A helical minibinder for bacterial RNA pyrophosphohydrolase

The target was a bacterial RNA pyrophosphohydrolase, an enzyme that removes pyrophosphate from the 5′ end of RNA.

Target sequence: MIDADGFRANVGIIICNNQGQLLWTRRFGQTSWQFPQGGVHPGESAEQTMYRELYEEVGLEKDDVRILGSTQHWYKYRLPQRLIRQNSQPLCVGQKQKWFLLQLVSDESKIDFAATDHPEFDGFIWVNYWYPVRNVVNFKRDVYRSALSELMGPMFRFQMQGKTSHRPEKKHKKNGGSRHNKQEQASGGHDSGGNQQRQGNRRRRPRHPYRANNSNKESESS

The site was a largely helical surface with a hydrophobic patch bordered by arginines. The binder, 64 residues long, lay against it with two helices.

Starting binder sequence: MTKEEIFEDFEENVELVKDLIEEAKEKYKNGKIPLASRLFTIKQLSNHFGDAVKYLIRELRKLQ

Predicted complex (target, then binder):
């Protein structure tokens, strides 16, 4: 729904792996990248919207993720004038977003951008936490920075725990006595003959060769 | 990208890192986060700076 000031209620979805990297997704058929996001339907809570959009855009179900936190604030961005649909009733001038930070608890092979007939995304990479702020379309950057700044607390708590809640092995004792006495695996003596060709490296196109300029296009592939 | 655009992008990443370090410093001084959280934020920003340097080098190599 669009509020009286012309802002559509929306949720954004940030998915992290156990290394603290974030899922960064490429818009279907485009060179632009963003986090998954989607509009709040009448009668939906932000959390309900988040789970619906998680499935529709990423193919992940509720038990594939764990909520680490969400923003308390709605963060607004305005669309550039050229992207505003002047004939819309009501007129939409921008979006207001709440953001969720989720841990992916299932294997990443469960990601399925074709869960519906109208995929929003067609590829992904894992990026460092702050990467999206400079790599999303310009008019979303302040919202991304604000959301990621607010979510740093939940992210810190997740990463400080290290591993997720395992059985209460609690690293019983082992944890306390361990030093890095492990021997070095520096048997890289193979380097002498090792022309390690990186076959199978995922060829990623340069993600954002002209990020500021290219980001423009993705926003409204409408 | 031109050489100038590549360096400008790098400088904007440096400014972002600088701003976020200052933000974490202020939160710590105001008692809003513990020291460990400030250090964690700096670690994440170190990763971002590394990404920016790798991108800078890669794009400059394309111009050779």
């Amino acid at each position: 729904m669009i509020d009286a000031d012309g802002f559509r209620a929306n949720v954004g979805i940030i998915i992290c792996n156990n290394q603290g990297q974030l899922l960064w997704t490429r818009r279907f058929g485009q060179t632009s990248w963003q986090f998954p996001q989607g509009g709040v339907h009448p009668g939906e809570s932000a959390e309900q919207t988040m789970y619906r959009e998680l499935y529709e855009e990423v193919g992940l179900e509720k038990d594939d993720v764990r909520i680490l936190g969400s923003t308390q604030h709605w963060y607004k961005y305005r669309l550039p004038q050229r992207l505003i649909r002047q004939n819309s009733q009501p007129l939409c001038v921008g979006q207001k977003q709440k953001w969720f930070l989720l841990q992916l608890v299932s294997d990443e092979s469960k990601i399925d951008f074709a869960a519906t007939d109208h995929p929003e995304f067609d590829g992904f990479i894992w990026v460092n936490y702050w990467y999206p702020v400079r790599n999303v379309v310009n008019f979303k950057r302040d919202v991304y920075r604000s959301a990621l700044s607010e979510l740093m607390g939940p992210m810190f708590r997740f990463q400080m725990q290290g591993k997720t809640s395992h059985r209460p092995e609690k690293k019983h004792k082992k944890n306390g006595g361990s030093r890095h006495n492990k021997q070095e695996q520096a048997s890289g003596g193979h380097d002498s003959g090792g022309n390690q060709q990186r076959q199978g490296n995922r060829r990623r196109r340069p993600r954002h060769p002209y990020r500021a300029n290219n980001s423009n296009k993705e926003s409204e592939s409408s | 990208m031109t050489k100038e655009e590549i360096f400008e992008d790098f400088e904007e990443n440096v400014e972002l890192v600088k701003d976020l370090i200052e933000e974490a410093k202020e939160k710590y001084k105001n008692g809003k986060i513990p020291l460990a959280s400030r250090l964690f934020t700096i670690k994440q920003l170190s990763n971002h700076f590394g990404d920016a340097v790798k991108y800078l080098i890669r794009e400059l190599r394309k111009l050779q």

On the binder's first helix, Asp9 and Glu12 formed salt bridges with target Arg134, and Asp19 and Glu23 with target Arg145. Leu16 rested against target Val133, and Leu20 against target Trp130. The second helix ran across target Phe156, Met152, Trp130 and Asn128.

All structures and binding changes described here were predicted by computation, not observed in experiments. Each trial made one or more substitutions in the incumbent, the best binder up to that point.

Trial 1. For Asn47Arg, predicted binding to the target was steady. Asn47, on the binder's second helix, had packed against target Asn128, whereas the longer arginine only grazed Asn128 and Gln19 of the target. That packing appeared dispensable, but the substitution offered no advantage and was not kept.

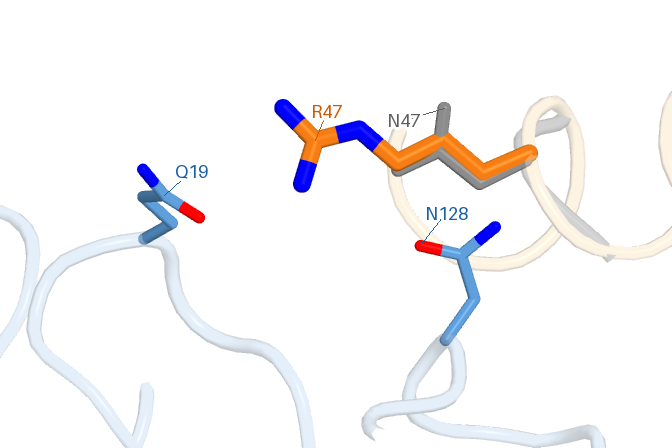
Asn47Arg near target Gln19 and Asn128, with the old side chain (gray) overlaid on the pose of the new (orange) and target residues in blue. Here and below, any dashes link polar atoms that lie close in one sampled model; the text goes by what most predictions agree on, which may be fewer bonds.

Trial 2. The model indicated that Met1Ala, Asp51Asn and Lys62Leu together greatly weakened the interface. Binder positions 1 and 62 had no lasting target contact before or after. Asp51, on the second helix, lost its hydrogen bond to target Asn128 on becoming asparagine. A carboxylate may be the better acceptor there, although its effect was not isolated.

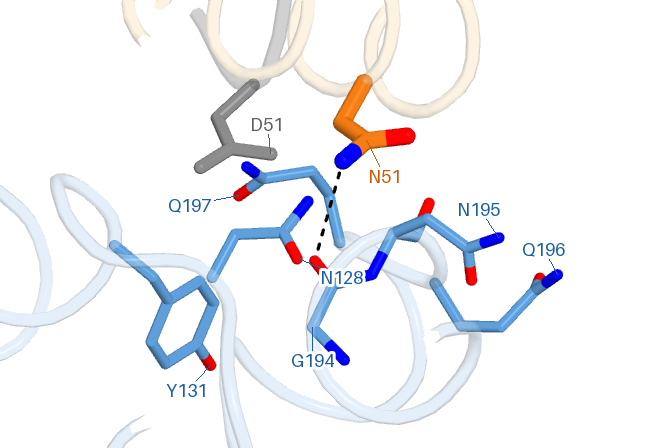
Asp51Asn, with target residues including Asn128 and Tyr131.

Trial 3. The Met1Arg variant probably bound the target worse, according to the prediction. The binder's terminal methionine had made no steady contact, and arginine merely brushed target Asn213. The pose shifted, but the contacts did not explain the loss.

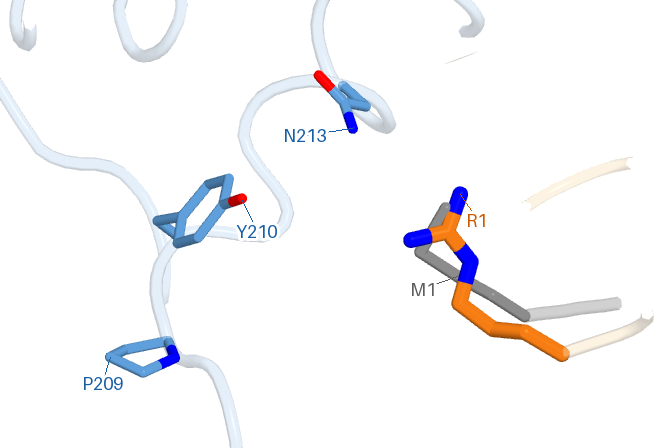
Met1Arg, with target Pro209, Tyr210 and Asn213.

Trial 4. Computationally, the binder carrying Asp9Gln, Leu20Gln and Lys27Asn bound very unfavorably compared with the incumbent, and it could not be placed reliably. All three positions lay on the first helix. Asp9 had paired with target Arg134 and Arg211, Leu20 had packed against target Trp130 and Arg145, and Lys27 had scarcely reached target Ser149. Loss of the charge, the hydrophobic side chain or both may have been responsible.

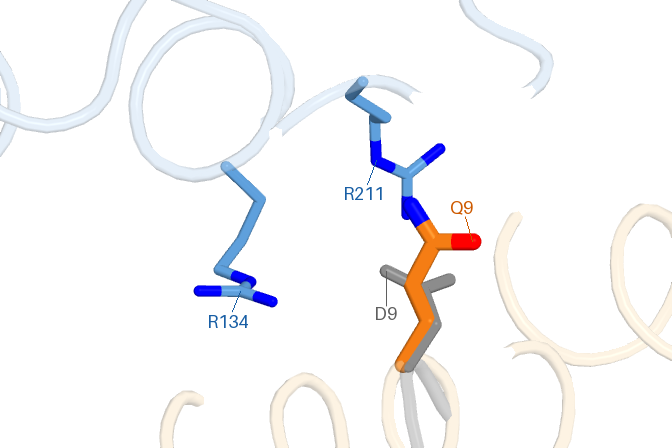
Asp9Gln, overlaid on the incumbent's pose, with target Arg134 and Arg211.

Trial 5. The variant with Met1Leu, Gln44Phe and His48Val behaved in the model as a severely compromised binder, with no dependable pose. On the second helix, Gln44 had lain against target Met152 and His48 against target Trp130, while the terminal Met1 had been free. Phenylalanine may have crowded the interface, or valine fallen short of the tryptophan ring.

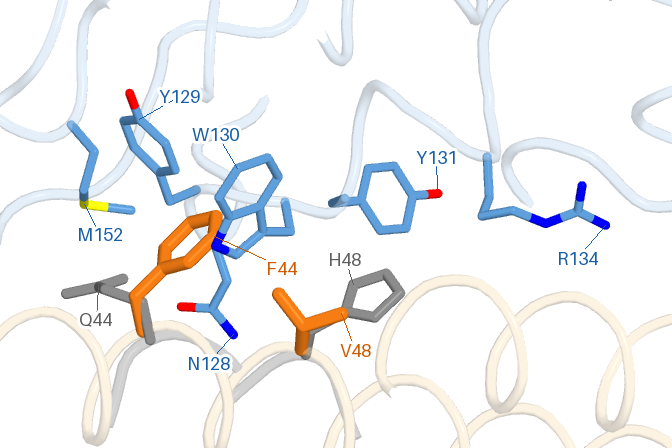
Gln44Phe and His48Val, overlaid on the incumbent's pose, near target Tyr129, Trp130 and Met152.

Trial 6. The variant with Lys27Val, Ala36Pro and Tyr55Arg was set against the incumbent, and its predicted binding was inferior. Proline kept alanine's contact with target Phe156, but binder positions 27 and 55 lost their faint contacts with target Ser149 and Arg211, respectively. The pose shifted, parting binder Leu45 from target Trp130. No single substitution could be blamed.

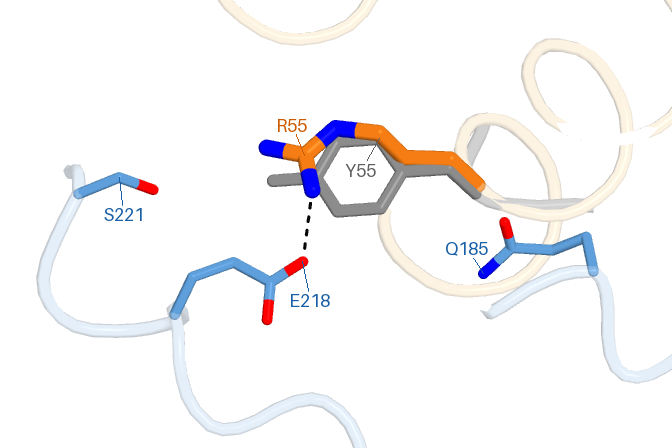
Tyr55Arg in the variant's pose, with target Gln185, Glu218 and Ser221.

Trial 7. For Leu20Gln alone, predicted binding was much lower. Glutamine still met target Trp130 but no longer packed against target Arg145, which also lost its salt bridge to binder Asp19. A new bridge from binder Glu12 to target Arg141 did not compensate. A polar amide seemed poorly suited to the space between an indole ring and an arginine's aliphatic stem, and this may have contributed to the outcome of trial 4.

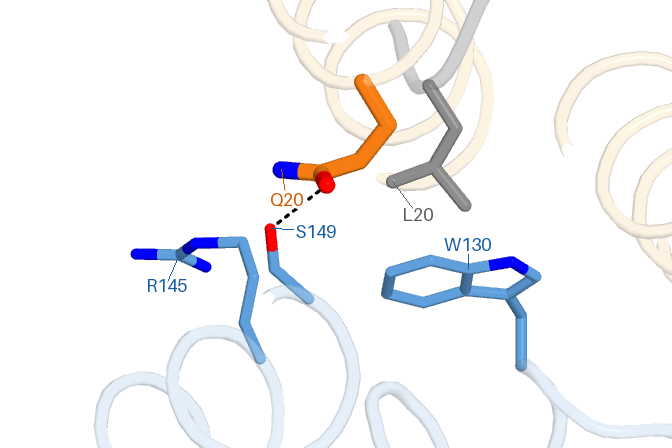
Leu20Gln, with target Trp130, Arg145 and Ser149.

Trial 8. The model indicated that Phe40Arg sharply weakened the interface, leaving the binder's placement uncertain. Phe40, on the second helix, had nestled among target Met152, Met155, Phe156 and Gln159. This mostly nonpolar cluster suited an aromatic ring and presumably could not accommodate a buried charge.

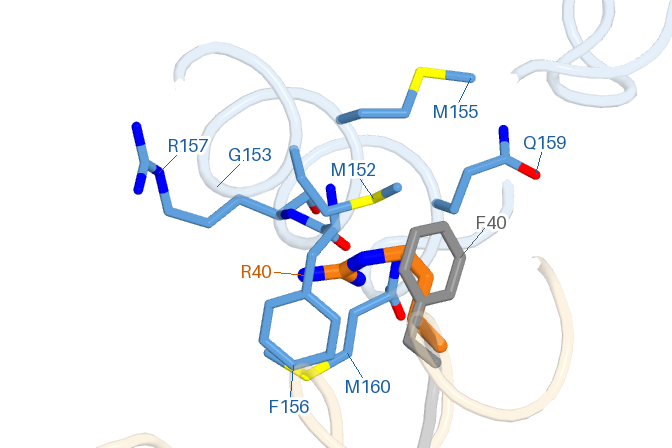
Phe40Arg, overlaid on the incumbent's pose, near target Met152, Met155, Phe156 and Gln159.

Trial 9. The variant with Leu16Phe, Ser37Asn and Gln44Gly probably bound far worse, as modelled, and gave no trustworthy pose. Binder Leu16 had fitted against target Val133, Arg134 and Arg145, Ser37 against target Phe156, and Gln44 against target Met152. Extra bulk at position 16 and a helix-loosening glycine at 44 were both plausible causes. The starting design remained the incumbent.

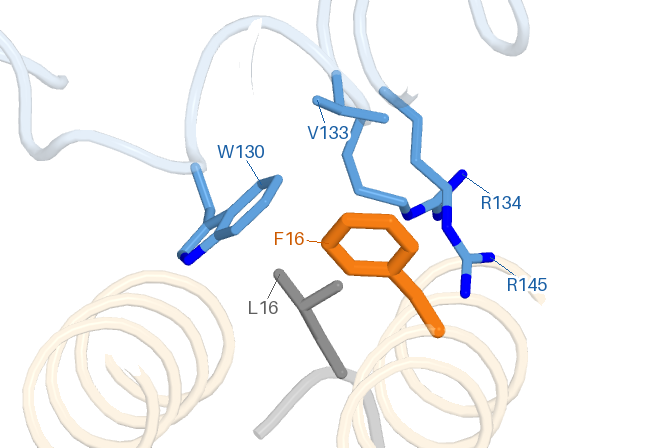
Leu16Phe, with target Trp130, Val133, Arg134 and Arg145.

Trial 10. Computationally, the binder carrying Lys29Glu, Ser37Glu and Thr41Met bound far more favorably than the incumbent. On the second helix, Thr41 had hardly reached target Met152, whereas the longer, nonpolar methionine packed against both it and target Trp130. Glu37 kept the contact with target Phe156 and added a hydrogen bond to the backbone of target Gly153. Binder position 29 stayed clear of the interface, and Gln44 left target Met152 as the pose shifted. Fuller hydrophobic coverage and the new bond may both have helped. All three substitutions were carried forward.

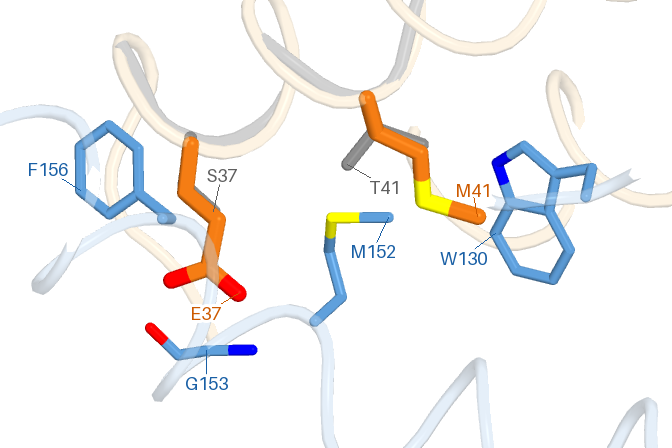
Ser37Glu and Thr41Met in the variant's pose, with target Trp130, Met152, Gly153 and Phe156.

Trial 11. Variant Leu45Ala behaved in the model as an improved binder. Leucine on the second helix had pressed against target Trp130, which alanine only skimmed, and binder Met41 also left that ring. In the shifted pose, however, binder Asn13 and Lys27 gained hydrogen bonds to target Arg134 and Ser149, respectively, and binder Gln44 met target Tyr129. The smaller side chain may have let the helices settle more favorably. This variant became the incumbent.

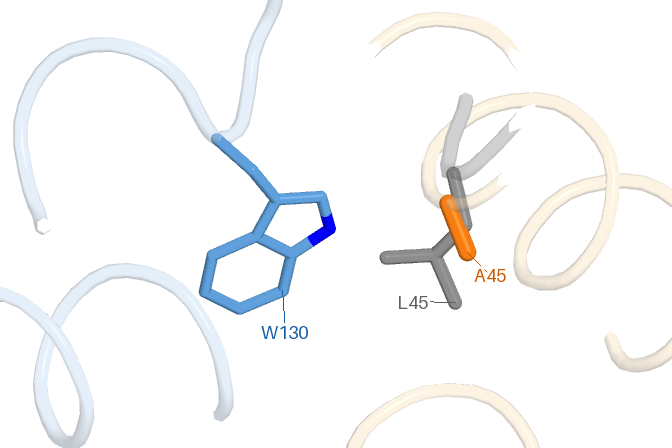
Leu45Ala in the variant's pose, with target Trp130.

Trial 12. Set against the new incumbent, the variant with Met1Asp, Leu20Lys and Met41Phe was far inferior in predicted binding. Binder position 1 remained free, and Phe41 reached target Trp130 as well as Met152. Lys20 preserved leucine's packing and hydrogen-bonded to target Ser149, but it put a positive charge beside target Arg145. Binder Glu23 lost its bridge to that arginine, and Lys27 its bond to target Ser149. Repulsion was a likely contributor.

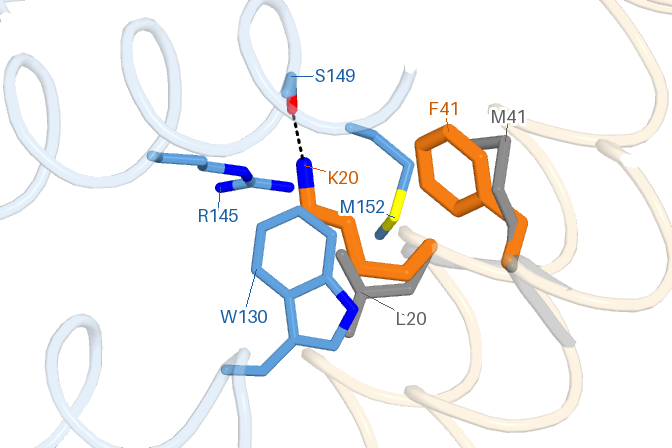
Leu20Lys and Met41Phe in the variant's pose, with target Trp130, Arg145, Ser149 and Met152.

Trial 13. For Gln44Leu, His48Gln and Lys54Ala together, all on the second helix, predicted binding held about steady. Leu44 retained the contacts with target Tyr129 and Met152, and position 54 had no partner either way. Gln48 stayed on target Trp130 and exchanged packing against target Arg134 for a hydrogen bond to the backbone of target Tyr131. That arginine also lost packing from binder Glu12 and its bond to binder Asn13. Gains and losses may have cancelled, and the incumbent stood.

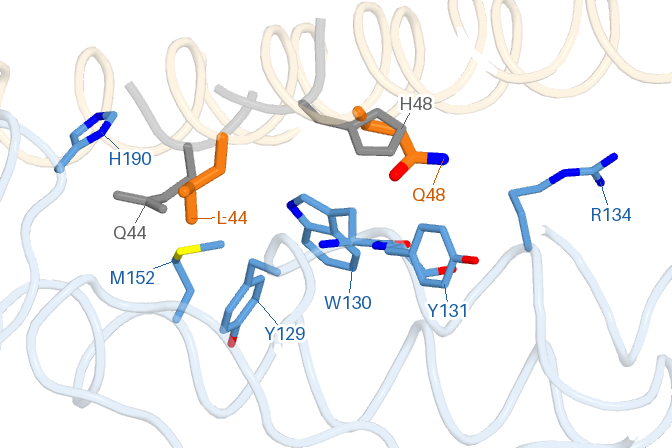
Gln44Leu and His48Gln, near target Tyr129, Trp130, Tyr131, Arg134 and Met152.

Trial 14. The model indicated that Tyr28Trp left the strength of the interface essentially intact. Neither aromatic side chain at this first-helix position engaged the target steadily. The bond from binder Asn13 to target Arg134 disappeared at no evident cost, and the substitution was not adopted.

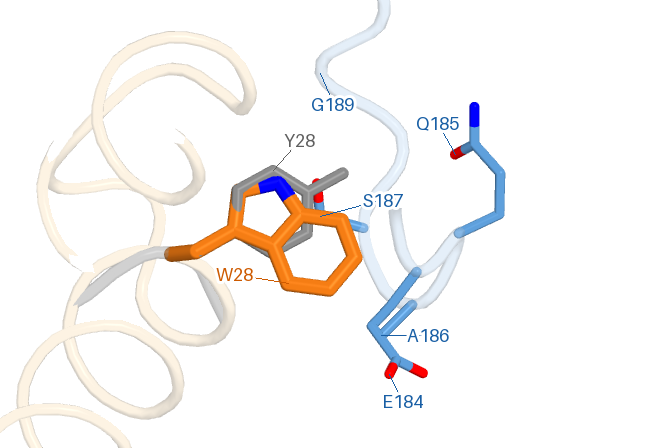
Tyr28Trp in the variant's pose, with target residues including Glu184, Gln185 and Ser187.

Trial 15. The Arg58Lys variant probably bound about equally, by prediction. The exchange conserved a positive charge at a second-helix position with no persistent target contact, which would account for the lack of effect. The incumbent was retained.

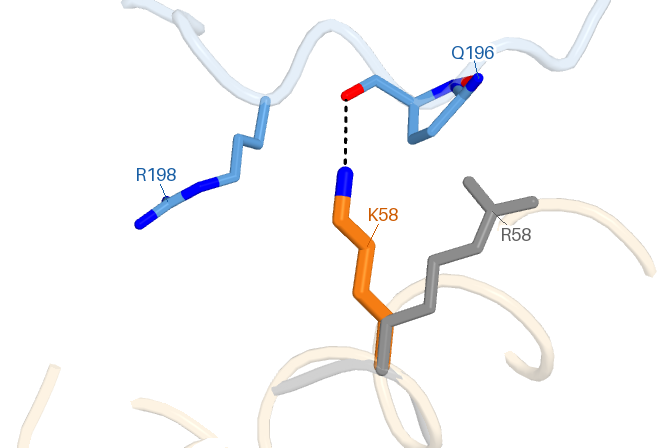
Arg58Lys in the variant's pose, with target Gln196 and Arg198.

Trial 16. Computationally, the binder carrying Leu20Glu, Lys27Met and Pro34Arg bound much less favorably than the incumbent, and no reliable pose emerged. Glutamate put a charge where leucine had met target Trp130 and Arg145, and methionine removed the amine that had bonded to target Ser149. Pro34, in the binder's loop, had only lightly touched target Phe156. The result was consistent with a nonpolar preference at position 20 but did not isolate it.

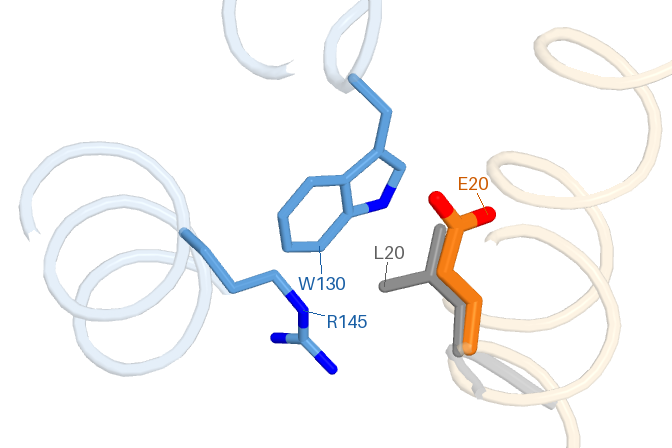
Leu20Glu, overlaid on the incumbent's pose, with target Trp130 and Arg145.

Trial 17. Variant Leu20Val behaved in the model as roughly equivalent to the incumbent and did not replace it. Valine packed against target Trp130 but not Arg145, and target Arg134 lost its bond to binder Asn13 and its packing with binder His48. Glutamine had likewise kept only Trp130 in trial 7, so nonpolar character seemed to matter more here than reach.

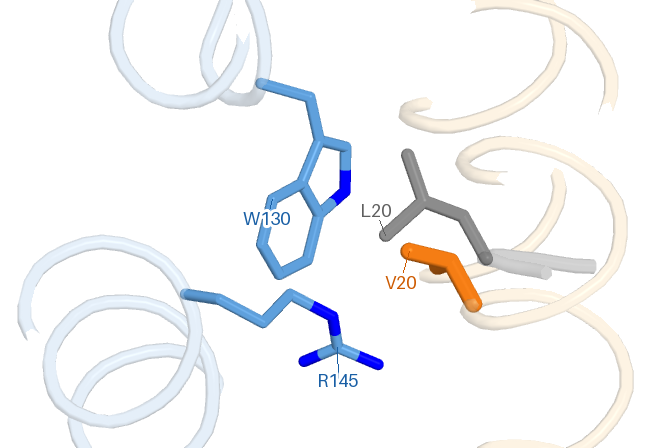
Leu20Val, with target Trp130 and Arg145.

Trial 18. The variant with Met1Asp, Glu12Gln and Glu23Gln was compared with the incumbent, and its computed binding was inferior. Binder position 1 again had no partner. Gln12 held target Arg134 by a hydrogen bond in place of a salt bridge, while Gln23 gave up the bridge to target Arg145 and the bond to target Ser149. Binder Leu16 and Asp19 replaced Leu20 against Arg145, and binder Lys27 lost its own bond to Ser149. Reduced charge complementarity on the first helix was the likeliest explanation.

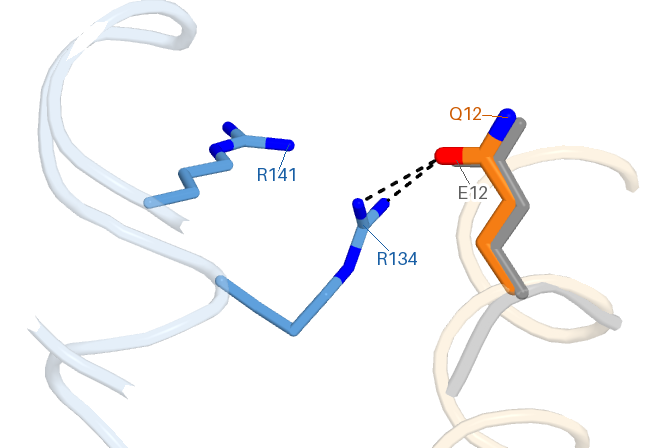
Glu12Gln, with target Arg134 and Arg141.

The best design overall was that of trial 11, carrying Lys29Glu, Ser37Glu, Thr41Met and Leu45Ala. It was predicted to bind far better than the starting design, with a confidently modelled interface.

Final binder sequence: MTKEEIFEDFEENVELVKDLIEEAKEKYENGKIPLAERLFMIKQASNHFGDAVKYLIRELRKLQ

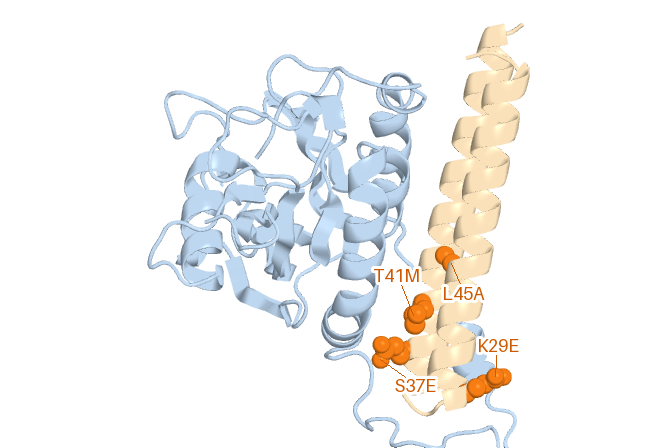
The final complex, with the target in pale blue, the binder in pale orange and side chains that differ from the start as orange spheres.

The predictions favored a binder with a nonpolar center and an acidic flank. Single substitutions gave the clearest evidence: phenylalanine over arginine at binder position 40, facing target Met152, Met155 and Phe156; leucine or valine at 20, against target Trp130; and alanine over leucine at 45, beside the same ring. Combined substitutions supported binder Met41 and Glu37 at target Met152 and Phe156, acidic side chains at 9, 12 and 23 opposite target Arg134 and Arg145, and aspartate at 51 for target Asn128. Binder positions 44 and 48 tolerated leucine and glutamine together, and 28, 47 and 58 accepted the replacements tried. The predictions argued against polar or charged side chains at 20, a positive charge at 40, and neutralizing the acids that met the target's arginines.